# Fitting a minibinder to the TetR/AcrR family repressor of the nem operon

This site asks a binder to cover a few small nonpolar groups while satisfying the charges around them. The target, the TetR/AcrR family transcriptional repressor of the nem operon, presents a mostly helical surface where a valine, a proline and a histidine lie among glutamates, a glutamine and an arginine.

Target sequence: MRVSREKFAENREKILAVAGELFREKGFDGIGVAEIMKAAGLTHGGFYGHFDSKDELACEASKALVARSLERWKQVAASSPEQPLEALLAHYLSHRNVVEHATGCVFAALTQEVSRHGPEMQSTFTGGLIGLVEVLEDIVPGETPEDRRRKAFASLSAMVGAVILARAMDSPELSQEFLAATRQELTPQPGTNESDKSEA

Starting minibinder, 84 residues: GISEEELKKLMDELKAEVKRLLEEIKKGDKKERKKLRKEIYKLIEDFVKIMRKNDSAYDELWDAVDELLGKTVQARAEELAEEQ

Here is the predicted structure of the unmutated complex.
Amino acid sequence: MRVSREKFAENREKILAVAGELFREKGFDGIGVAEIMKAAGLTHGGFYGHFDSKDELACEASKALVARSLERWKQVAASSPEQPLEALLAHYLSHRNVVEHATGCVFAALTQEVSRHGPEMQSTFTGGLIGLVEVLEDIVPGETPEDRRRKAFASLSAMVGAVILARAMDSPELSQEFLAATRQELTPQPGTNESDKSEA
Amino acid sequence: GISEEELKKLMDELKAEVKRLLEEIKKGDKKERKKLRKEIYKLIEDFVKIMRKNDSAYDELWDAVDELLGKTVQARAEELAEEQ
């Protein structure tokens, strides 16, 4: 039985979306092709019409997730032009991001596995993470571009690390302490000369 | 599942109970304060489980959850500052 070009493209996008959710929830190694295809409502044999391997699927799903994450950060920052950093911190350091693994941050879920997946996956995550650094560079405090870039790297590291650690806690109180402490450290304090900031 | 209106009613009830427990925290000793905070976190967690089971993506309810968690963390921080 032949599938139309439109249905074939629809199936491919569905496989990518389902794989992206399952990889974030279970890790790259924690889910197999058969389970992904079942969750997509497609036959296992249909997989090889779309992808040559699980590794190819993982790379393509990750490219989509990375691009979506960057677009979402830009949207959140743009939605609060007077306090874009505060908006981004509230969006990211949230209880939703701690409990919703399948639909949450791709970097919190998968970055630790990337070094074991070869240069294409590393390049994809490098591009995504540097894109997020660049969003932060435009909105963090600092007198020079070099200060803002250093602050952006440190801020991104703290944000992602806080979600990773909060997800690992066996106590919601400890999870919230990671999120709240990180948000407090990264929020500019009123009245500090160093923290007088651009409105970006 | 539970309707959006029922979830919002549950959120209003949760807000009222968390507010009551935070006021009780102000009156308690250190041991009572810890017990009441654990109760607050349990109530919020139970609500989040209900929301997640209903495949709800209501941003307003997630914002309210974060607000309640923020108030609870702030109350702990104030308690620690008084002990100094």
């Amino acid at each position: 039985m032949r599938v139309s070009r439109e249905k074939f493209a629809e199936n491919r996008e569905k496989i990518l979306a389902v794989a992206g959710e399952l990889f974030r929830e279970k890790g790259f190694d924690g889910i197999g092709v058969a389970e992904i295809m079942k969750a997509a409502g497609l036959t296992h044999g249909g997989f090889y019409g779309h992808f040559d391997s699980k590794d190819e699927l993982a790379c393509e799903a990750s490219k989509a997730l990375v691009a979506r994450s960057l677009e979402r950060w830009k949207q959140v920052a743009a939605s609060s032009p007077e306090q874009p950093l505060e908006a981004l911190l509230a969006h990211y350091l949230s209880h939703r991001n701690v409990v919703e693994h399948a639909t949450g941050c791709v970097f919190a879920a998968l970055t630790q596995e990337v070094s074991r997946h070869g240069p294409e996956m590393q390049s994809t995550f490098t591009g995504g993470l540097i894109g997020l650094v660049e969003v932060l560079e435009d909105i963090v405090p600092g007198e020079t571009p070099e200060d803002r870039r250093r602050k952006a790297f440190a801020s991104l590291s703290a944000m992602v690390g806080a979600v990773i650690l909060a997800r690992a806690m066996d106590s919601p109180e400890l999870s919230q302490e990671f999120l709240a402490a990180t948000r407090q450290e990264l929020t500019p304090q009123p009245g500090t000369n160093e923290s007088d900031k651009s409105e970006a | 599942g539970i309707s959006e209106e029922e979830l919002k009613k549950l959120m209003d009830e949760l807000k009222a109970e968390v507010k009551r427990l935070l006021e009780e925290i102000k009156k308690g000793d250190k041991k009572e304060r810890k017990k009441l905070r654990k109760e607050i976190y349990k109530l919020i967690e139970d609500f989040v489980k209900i929301m997640r089971k209903n495949d709800s993506a209501y941003d307003e309810l997630w914002d309210a959850v974060d607000e309640l968690l923020g108030k609870t963390v702030q109350a702990r921080a104030e308690e620690l500052a008084e002990e100094q």

Every structure and outcome here comes from computation, with nothing measured at the bench.

From binder helix 2, R37 forms a salt bridge with target E173, Y41 rests against target P172 and E173, and R52 reaches target V99 and E100. From helix 3, D59 pairs with target R96, and W62 covers target H95, R96, V99 and E100. Binder V65, D66 and L69 gather around target H95, while V73 meets target Q176 and R76 pairs with target E173. This design is the first running best.

## Round 1: V48S and A57W

Together, V48S and A57W are predicted to make the binder bind far worse. Binder V48, in helix 2, grazes target H95 and V99, and loop residue A57 grazes target R96. The variant cannot be placed reliably, and those light contacts don't explain so large a loss.

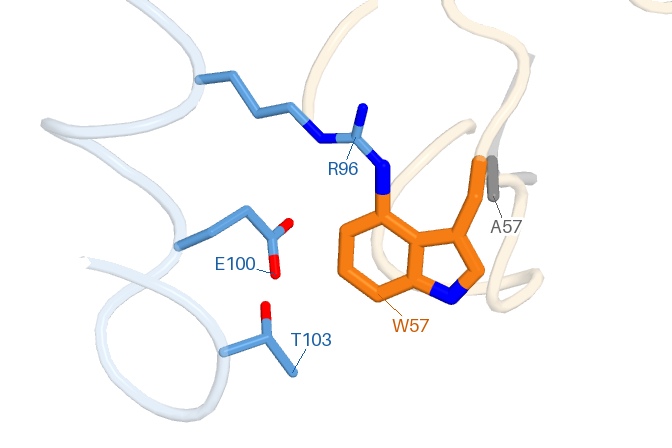
Binder A57W near target R96, E100 and T103, with the old side chain gray, the new one orange and target residues blue. Throughout, dashed lines are the polar contacts of just the one model drawn; the discussion ignores those that don't recur across predictions.

## Round 2: V48A and R76S

With V48A and R76S present, the binder's hold is expected to loosen greatly. No dependable complex emerges. Serine cannot reproduce the salt bridge from binder R76 to target E173, though trimming V48 may contribute too.

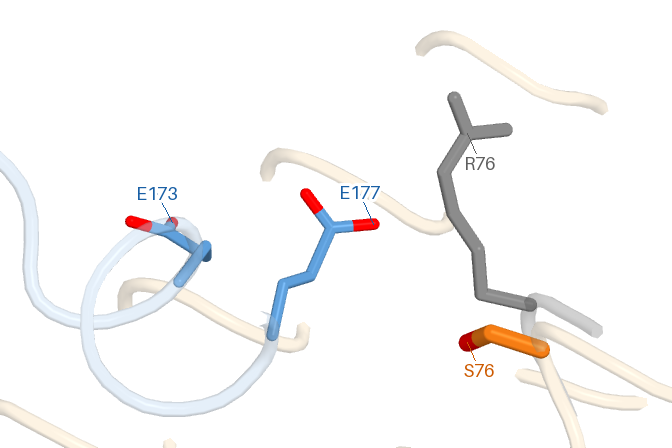
Binder R76S beside target E173 and E177.

## Round 3: Y41L and L69Q

Introducing Y41L and L69Q sharply decreases predicted affinity. The aromatic ring over target P172 and E173 goes, as does the leucine against target H95 and Q176, and the binder's position becomes uncertain. Either loss could be responsible.

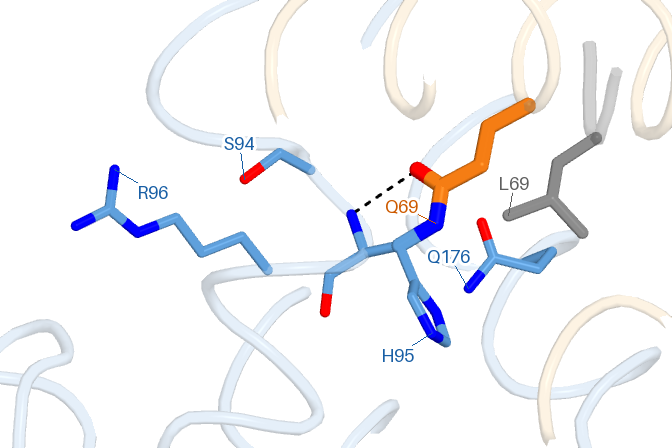
Binder L69Q with target S94, H95, R96 and Q176.

## Round 4: V48H and R76Y

Swapping in V48H and R76Y leaves a weaker predicted binder. Binder H48 touches target V99 and hydrogen-bonds to E100, while binder R52 stops resting against V99. Binder Y76 lies along target E173 and E177 without the former salt bridge. The new contacts apparently fail to repay the lost ones.

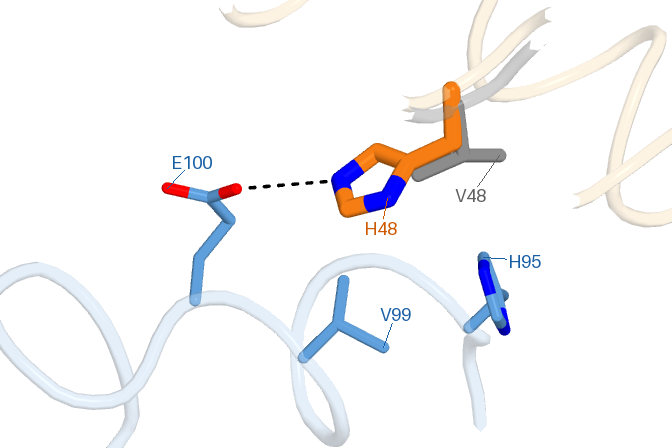
Binder V48H among target H95, V99 and E100.

## Round 5: K35E

K35E makes little difference to predicted binding. Neither side chain at this helix 2 position keeps contact with the target, which probably explains why reversing the charge is tolerated. The replacement is not kept.

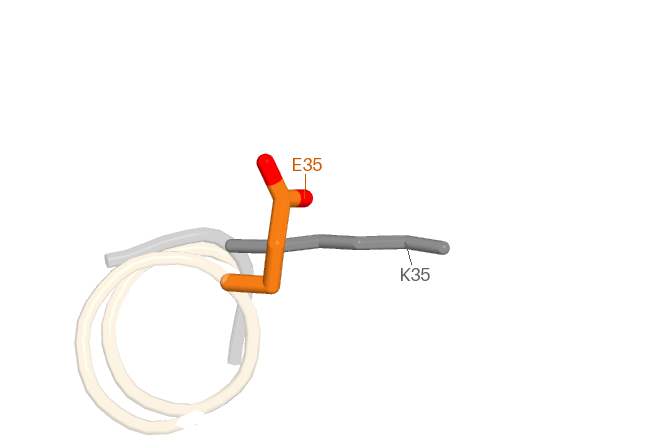
Binder K35E, with no target residue close enough to draw.

## Round 6: V48N and R52Y

Given V48N and R52Y, the modelled hold loosens greatly, and no trustworthy arrangement remains. Binder R52 normally leans on target V99, hydrogen-bonds to its backbone and pairs with target E100. A rigid ring may fit poorly there, but V48N confounds that reading.

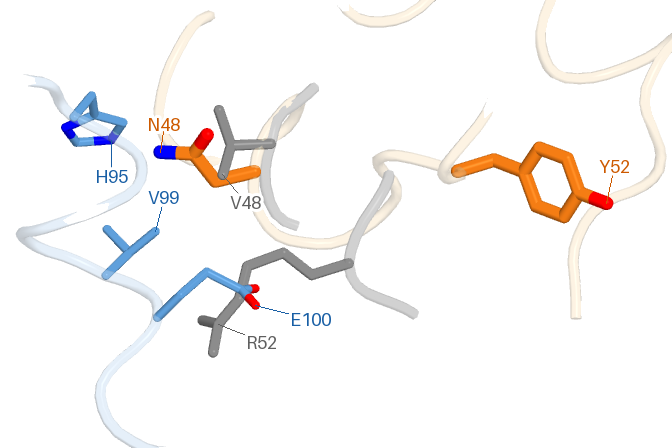
Binder R52Y and V48N laid onto the earlier pose, near target H95, V99 and E100.

## Round 7: Y41K

Introducing Y41K decreases predicted affinity. Where tyrosine covers target P172 and E173, lysine lies along S171 and P172 and hydrogen-bonds to the D170 backbone. Binder E45 and L69 gain contact with target P172, and V73 with target E177, but binder R37 loses its salt bridge to E173. I infer that a ring holds this end in a more favorable arrangement.

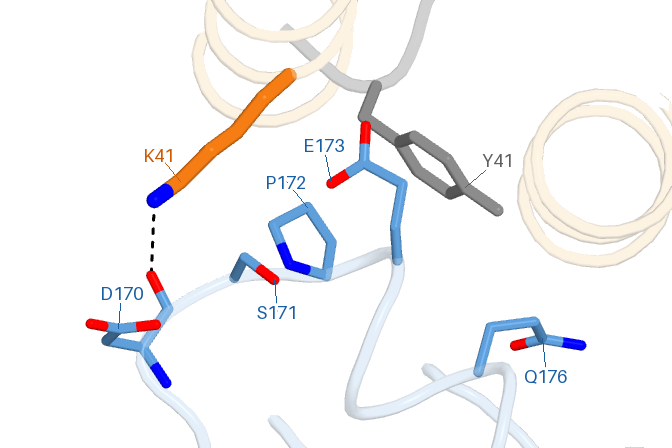
Binder Y41K with target D170, S171, P172, E173 and Q176.

## Round 8: V48T

Swapping in V48T leaves an about equally good binder in the prediction. Threonine sits against target H95, where valine only brushes H95 and V99. Their similar branched shapes probably make the exchange easy. The starting design remains the running best.

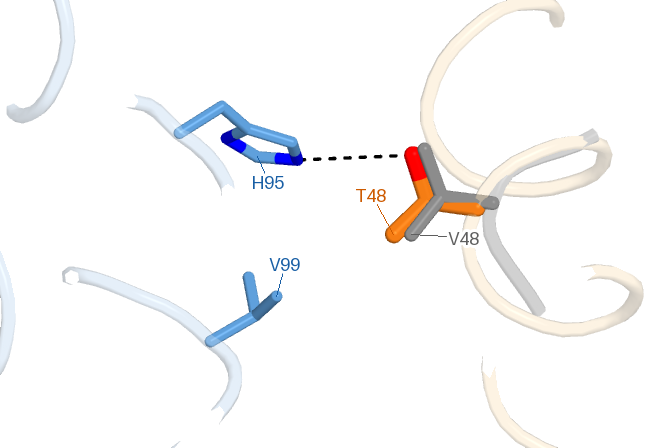
Binder V48T beside target H95 and V99.

## Round 9: D66Q

With D66Q, the binder is predicted to bind much as before. Glutamine preserves the contact with target S94 and the hydrogen bond to the H95 backbone, and adds one to target Q176. Binder V65 loses touch with H95, however, so gain and loss may cancel.

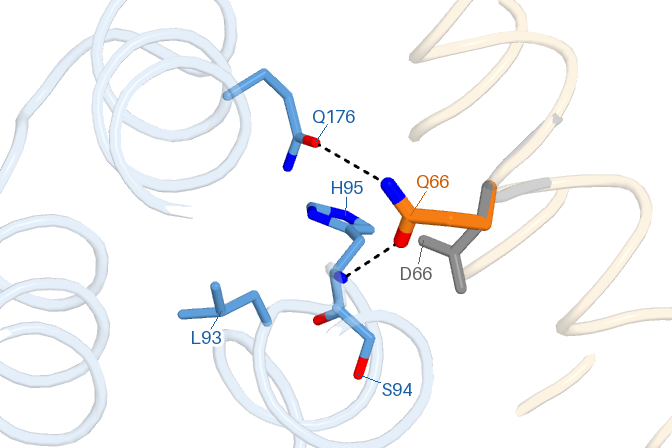
Binder D66Q with target L93, S94, H95 and Q176.

## Round 10: Y41F and V73A

With Y41F and V73A in place, the computed hold stays about the same. Binder F41 still covers target P172 and E173 and also reaches Q176, from which the shortened binder A73 largely withdraws. Binder E45 gains contact with target P172. The tyrosine hydroxyl looks dispensable, though the replacements could offset each other. Neither is kept.

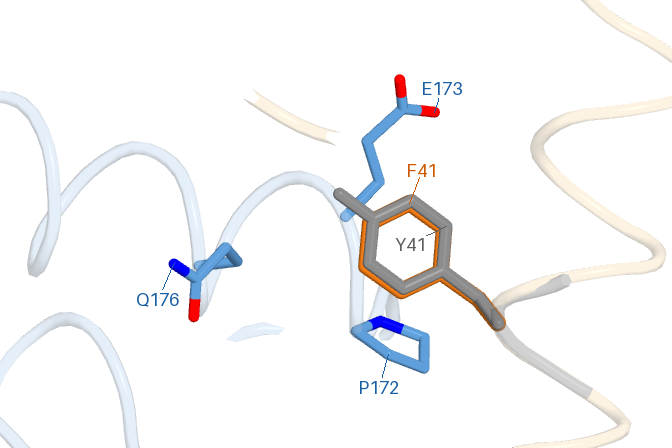
Binder Y41F beside target P172, E173 and Q176.

## Round 11: R52M

Introducing R52M greatly decreases predicted affinity, leaving no reliable binding geometry. Methionine is long and flexible, but cannot reproduce arginine's polar contacts with target E100 and the V99 backbone. This suggests that the position needs a polar tip.

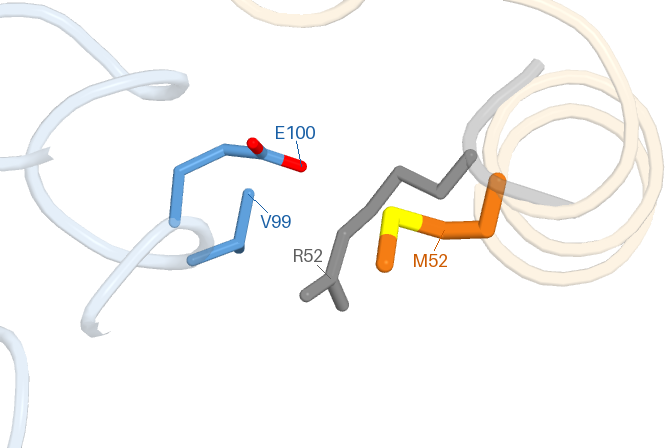
Binder R52M laid onto the earlier pose, near target V99 and E100.

## Round 12: D59W

Swapping in D59W leaves a far weaker predicted binder, whose placement is uncertain. A bulky neutral ring replaces the carboxylate paired with target R96. The lost salt bridge, the added bulk or both could account for the drop.

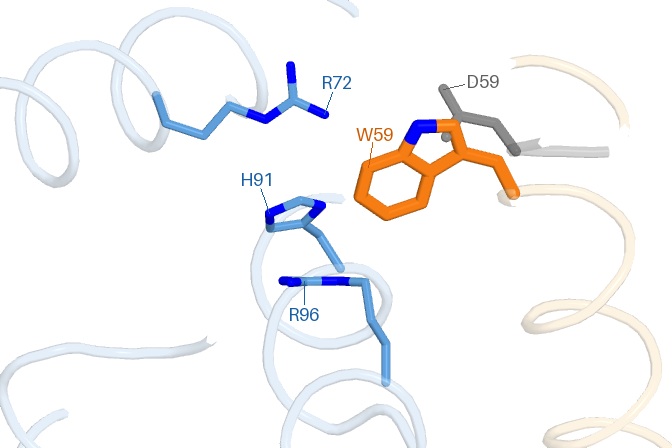
Binder D59W with target R72, H91 and R96.

## Round 13: W62F and L69Y

W62F and L69Y make predicted binding far worse, with no credible complex to inspect. The ring spanning target H95, R96, V99 and E100 shrinks, while the side chain against target H95 and Q176 grows. Lost coverage and crowding are both plausible.

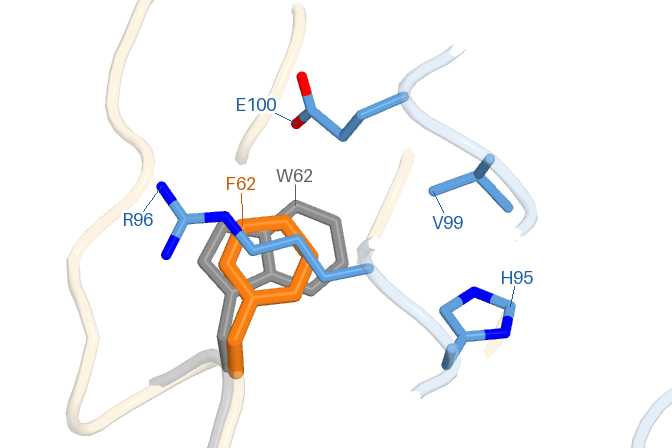
Binder W62F with target H95, R96, V99 and E100.

## Round 14: Y41A and L69R

Once Y41A and L69R are present, the hold is expected to loosen greatly, and the binder finds no dependable seat. Alanine removes the ring over target P172, and arginine brings length and charge to the spot beside target H95 and Q176. Their effects cannot be separated.

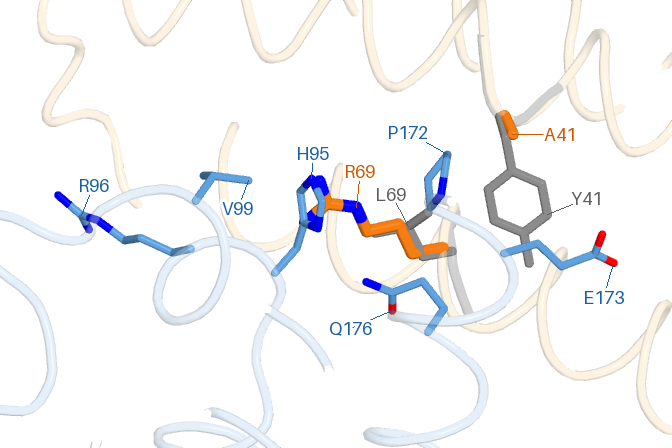
Binder L69R and Y41A laid onto the earlier pose, near target H95, P172, E173 and Q176.

## Round 15: A57N

Introducing A57N increases predicted affinity. Alanine in this binder loop only skims target R96, whereas asparagine hydrogen-bonds to it. A compact amide can accept a bond from arginine with little added bulk, which likely explains the gain. This variant becomes the running best.

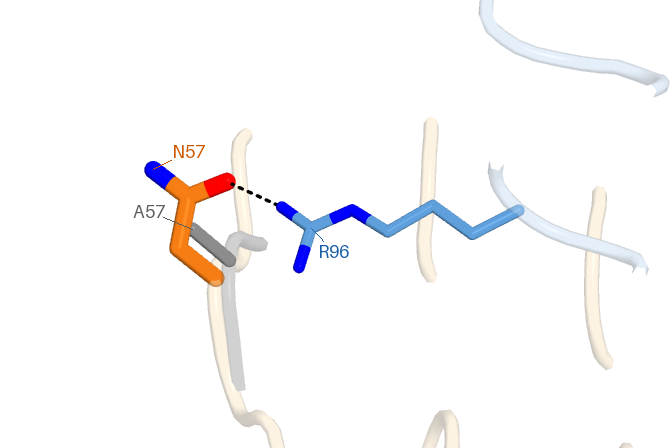
Binder A57N beside target R96.

## Round 16: R52Q and L69N

Swapping R52Q and L69N into the A57N design leaves a stronger predicted binder. Binder Q52 merely brushes target V99 and E100, giving up arginine's salt bridge and backbone hydrogen bond. Binder N69 keeps target Q176 but leaves H95, and binder Y41 gains contact with Q176.

These changes, mostly losses, don't explain the improvement, and neither replacement can take sole credit. Both join A57N in the running best.

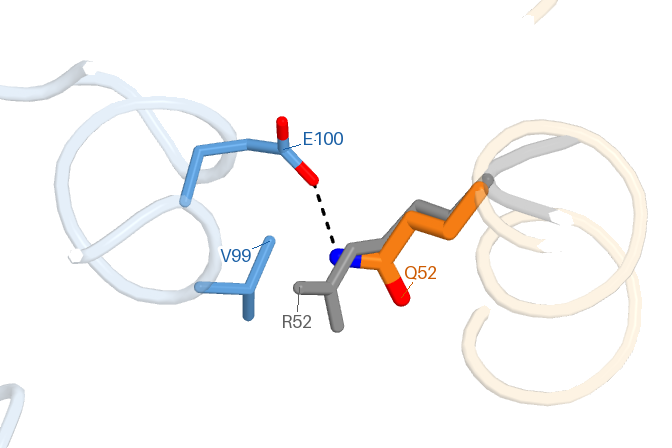
Binder R52Q beside target V99 and E100.

## Round 17: Q52F

Q52F is predicted to make the running best bind far worse. Although glutamine touches target V99 and E100 only lightly, phenylalanine leaves the binder without a convincing placement. As with methionine, a nonpolar group may be unwelcome beside that glutamate.

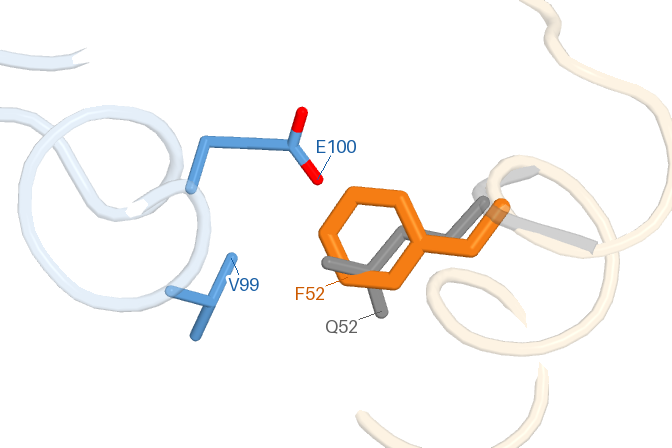
Binder Q52F laid onto the earlier pose, near target V99 and E100.

## Round 18: V48T and Q52N

With V48T and Q52N, the predicted hold loosens greatly. Binder T48 grazes target H95 but no longer V99, and N52 loses glutamine's light contact with target V99 and E100. Binder Y58 newly meets target R96 and hydrogen-bonds to E100, without rescuing the result. Since V48T alone is neutral in the starting design, I suspect the shorter amide, though the background differs. Neither replacement is kept.

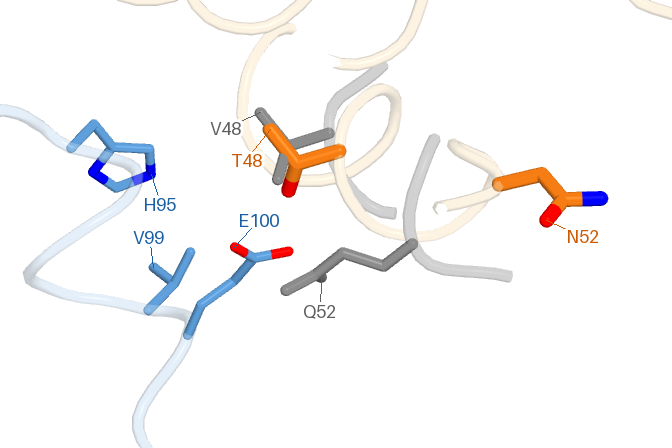
Binder V48T and Q52N with target H95, V99 and E100.

## The final design: A57N, R52Q and L69N

The best design overall comes from round 16 and is predicted to bind far better than the start, with a confidently modelled interface.

Final sequence: GISEEELKKLMDELKAEVKRLLEEIKKGDKKERKKLRKEIYKLIEDFVKIMQKNDSNYDELWDAVDELNGKTVQARAEELAEEQ

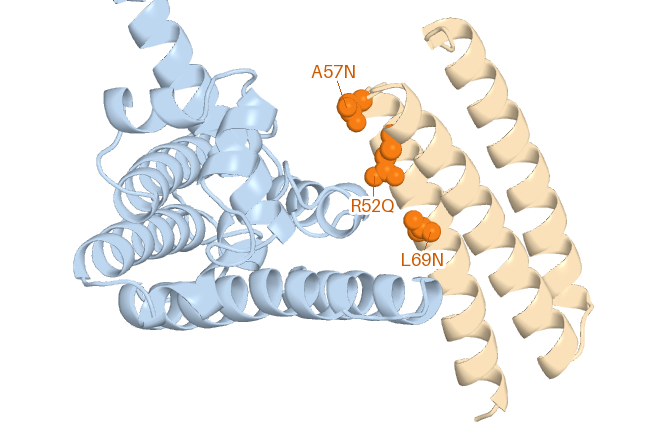
The whole final complex, with the target pale blue, the binder pale orange and the A57N, R52Q and L69N side chains as orange spheres.

The predictions favor aromatic rings flanked by complementary charges. Binder W62 covers target H95, R96, V99 and E100, with binder V65 and D66 alongside at H95. Binder Y41 covers target P172, E173 and Q176, a role phenylalanine may also fill, and V73 meets target Q176 and A180. Binder D59 answers target R96, while R37 and R76 pair with target E173, and R76 also with E177.

Around these anchors, the predictions favor amides of particular lengths. Asparagine at binder 57 helps on its own, although its hydrogen bond is not among the final model's main contacts. Glutamine at 52 and asparagine at 69 help as a pair, and valine or threonine suits 48 in the starting design.

The clearest binder replacements to avoid are methionine or phenylalanine at 52, tryptophan at 59 and lysine at 41. The predictions also lean against shrinking W62, removing the charge at 76 and placing large side chains at 57 or 69, though that evidence comes only from paired replacements.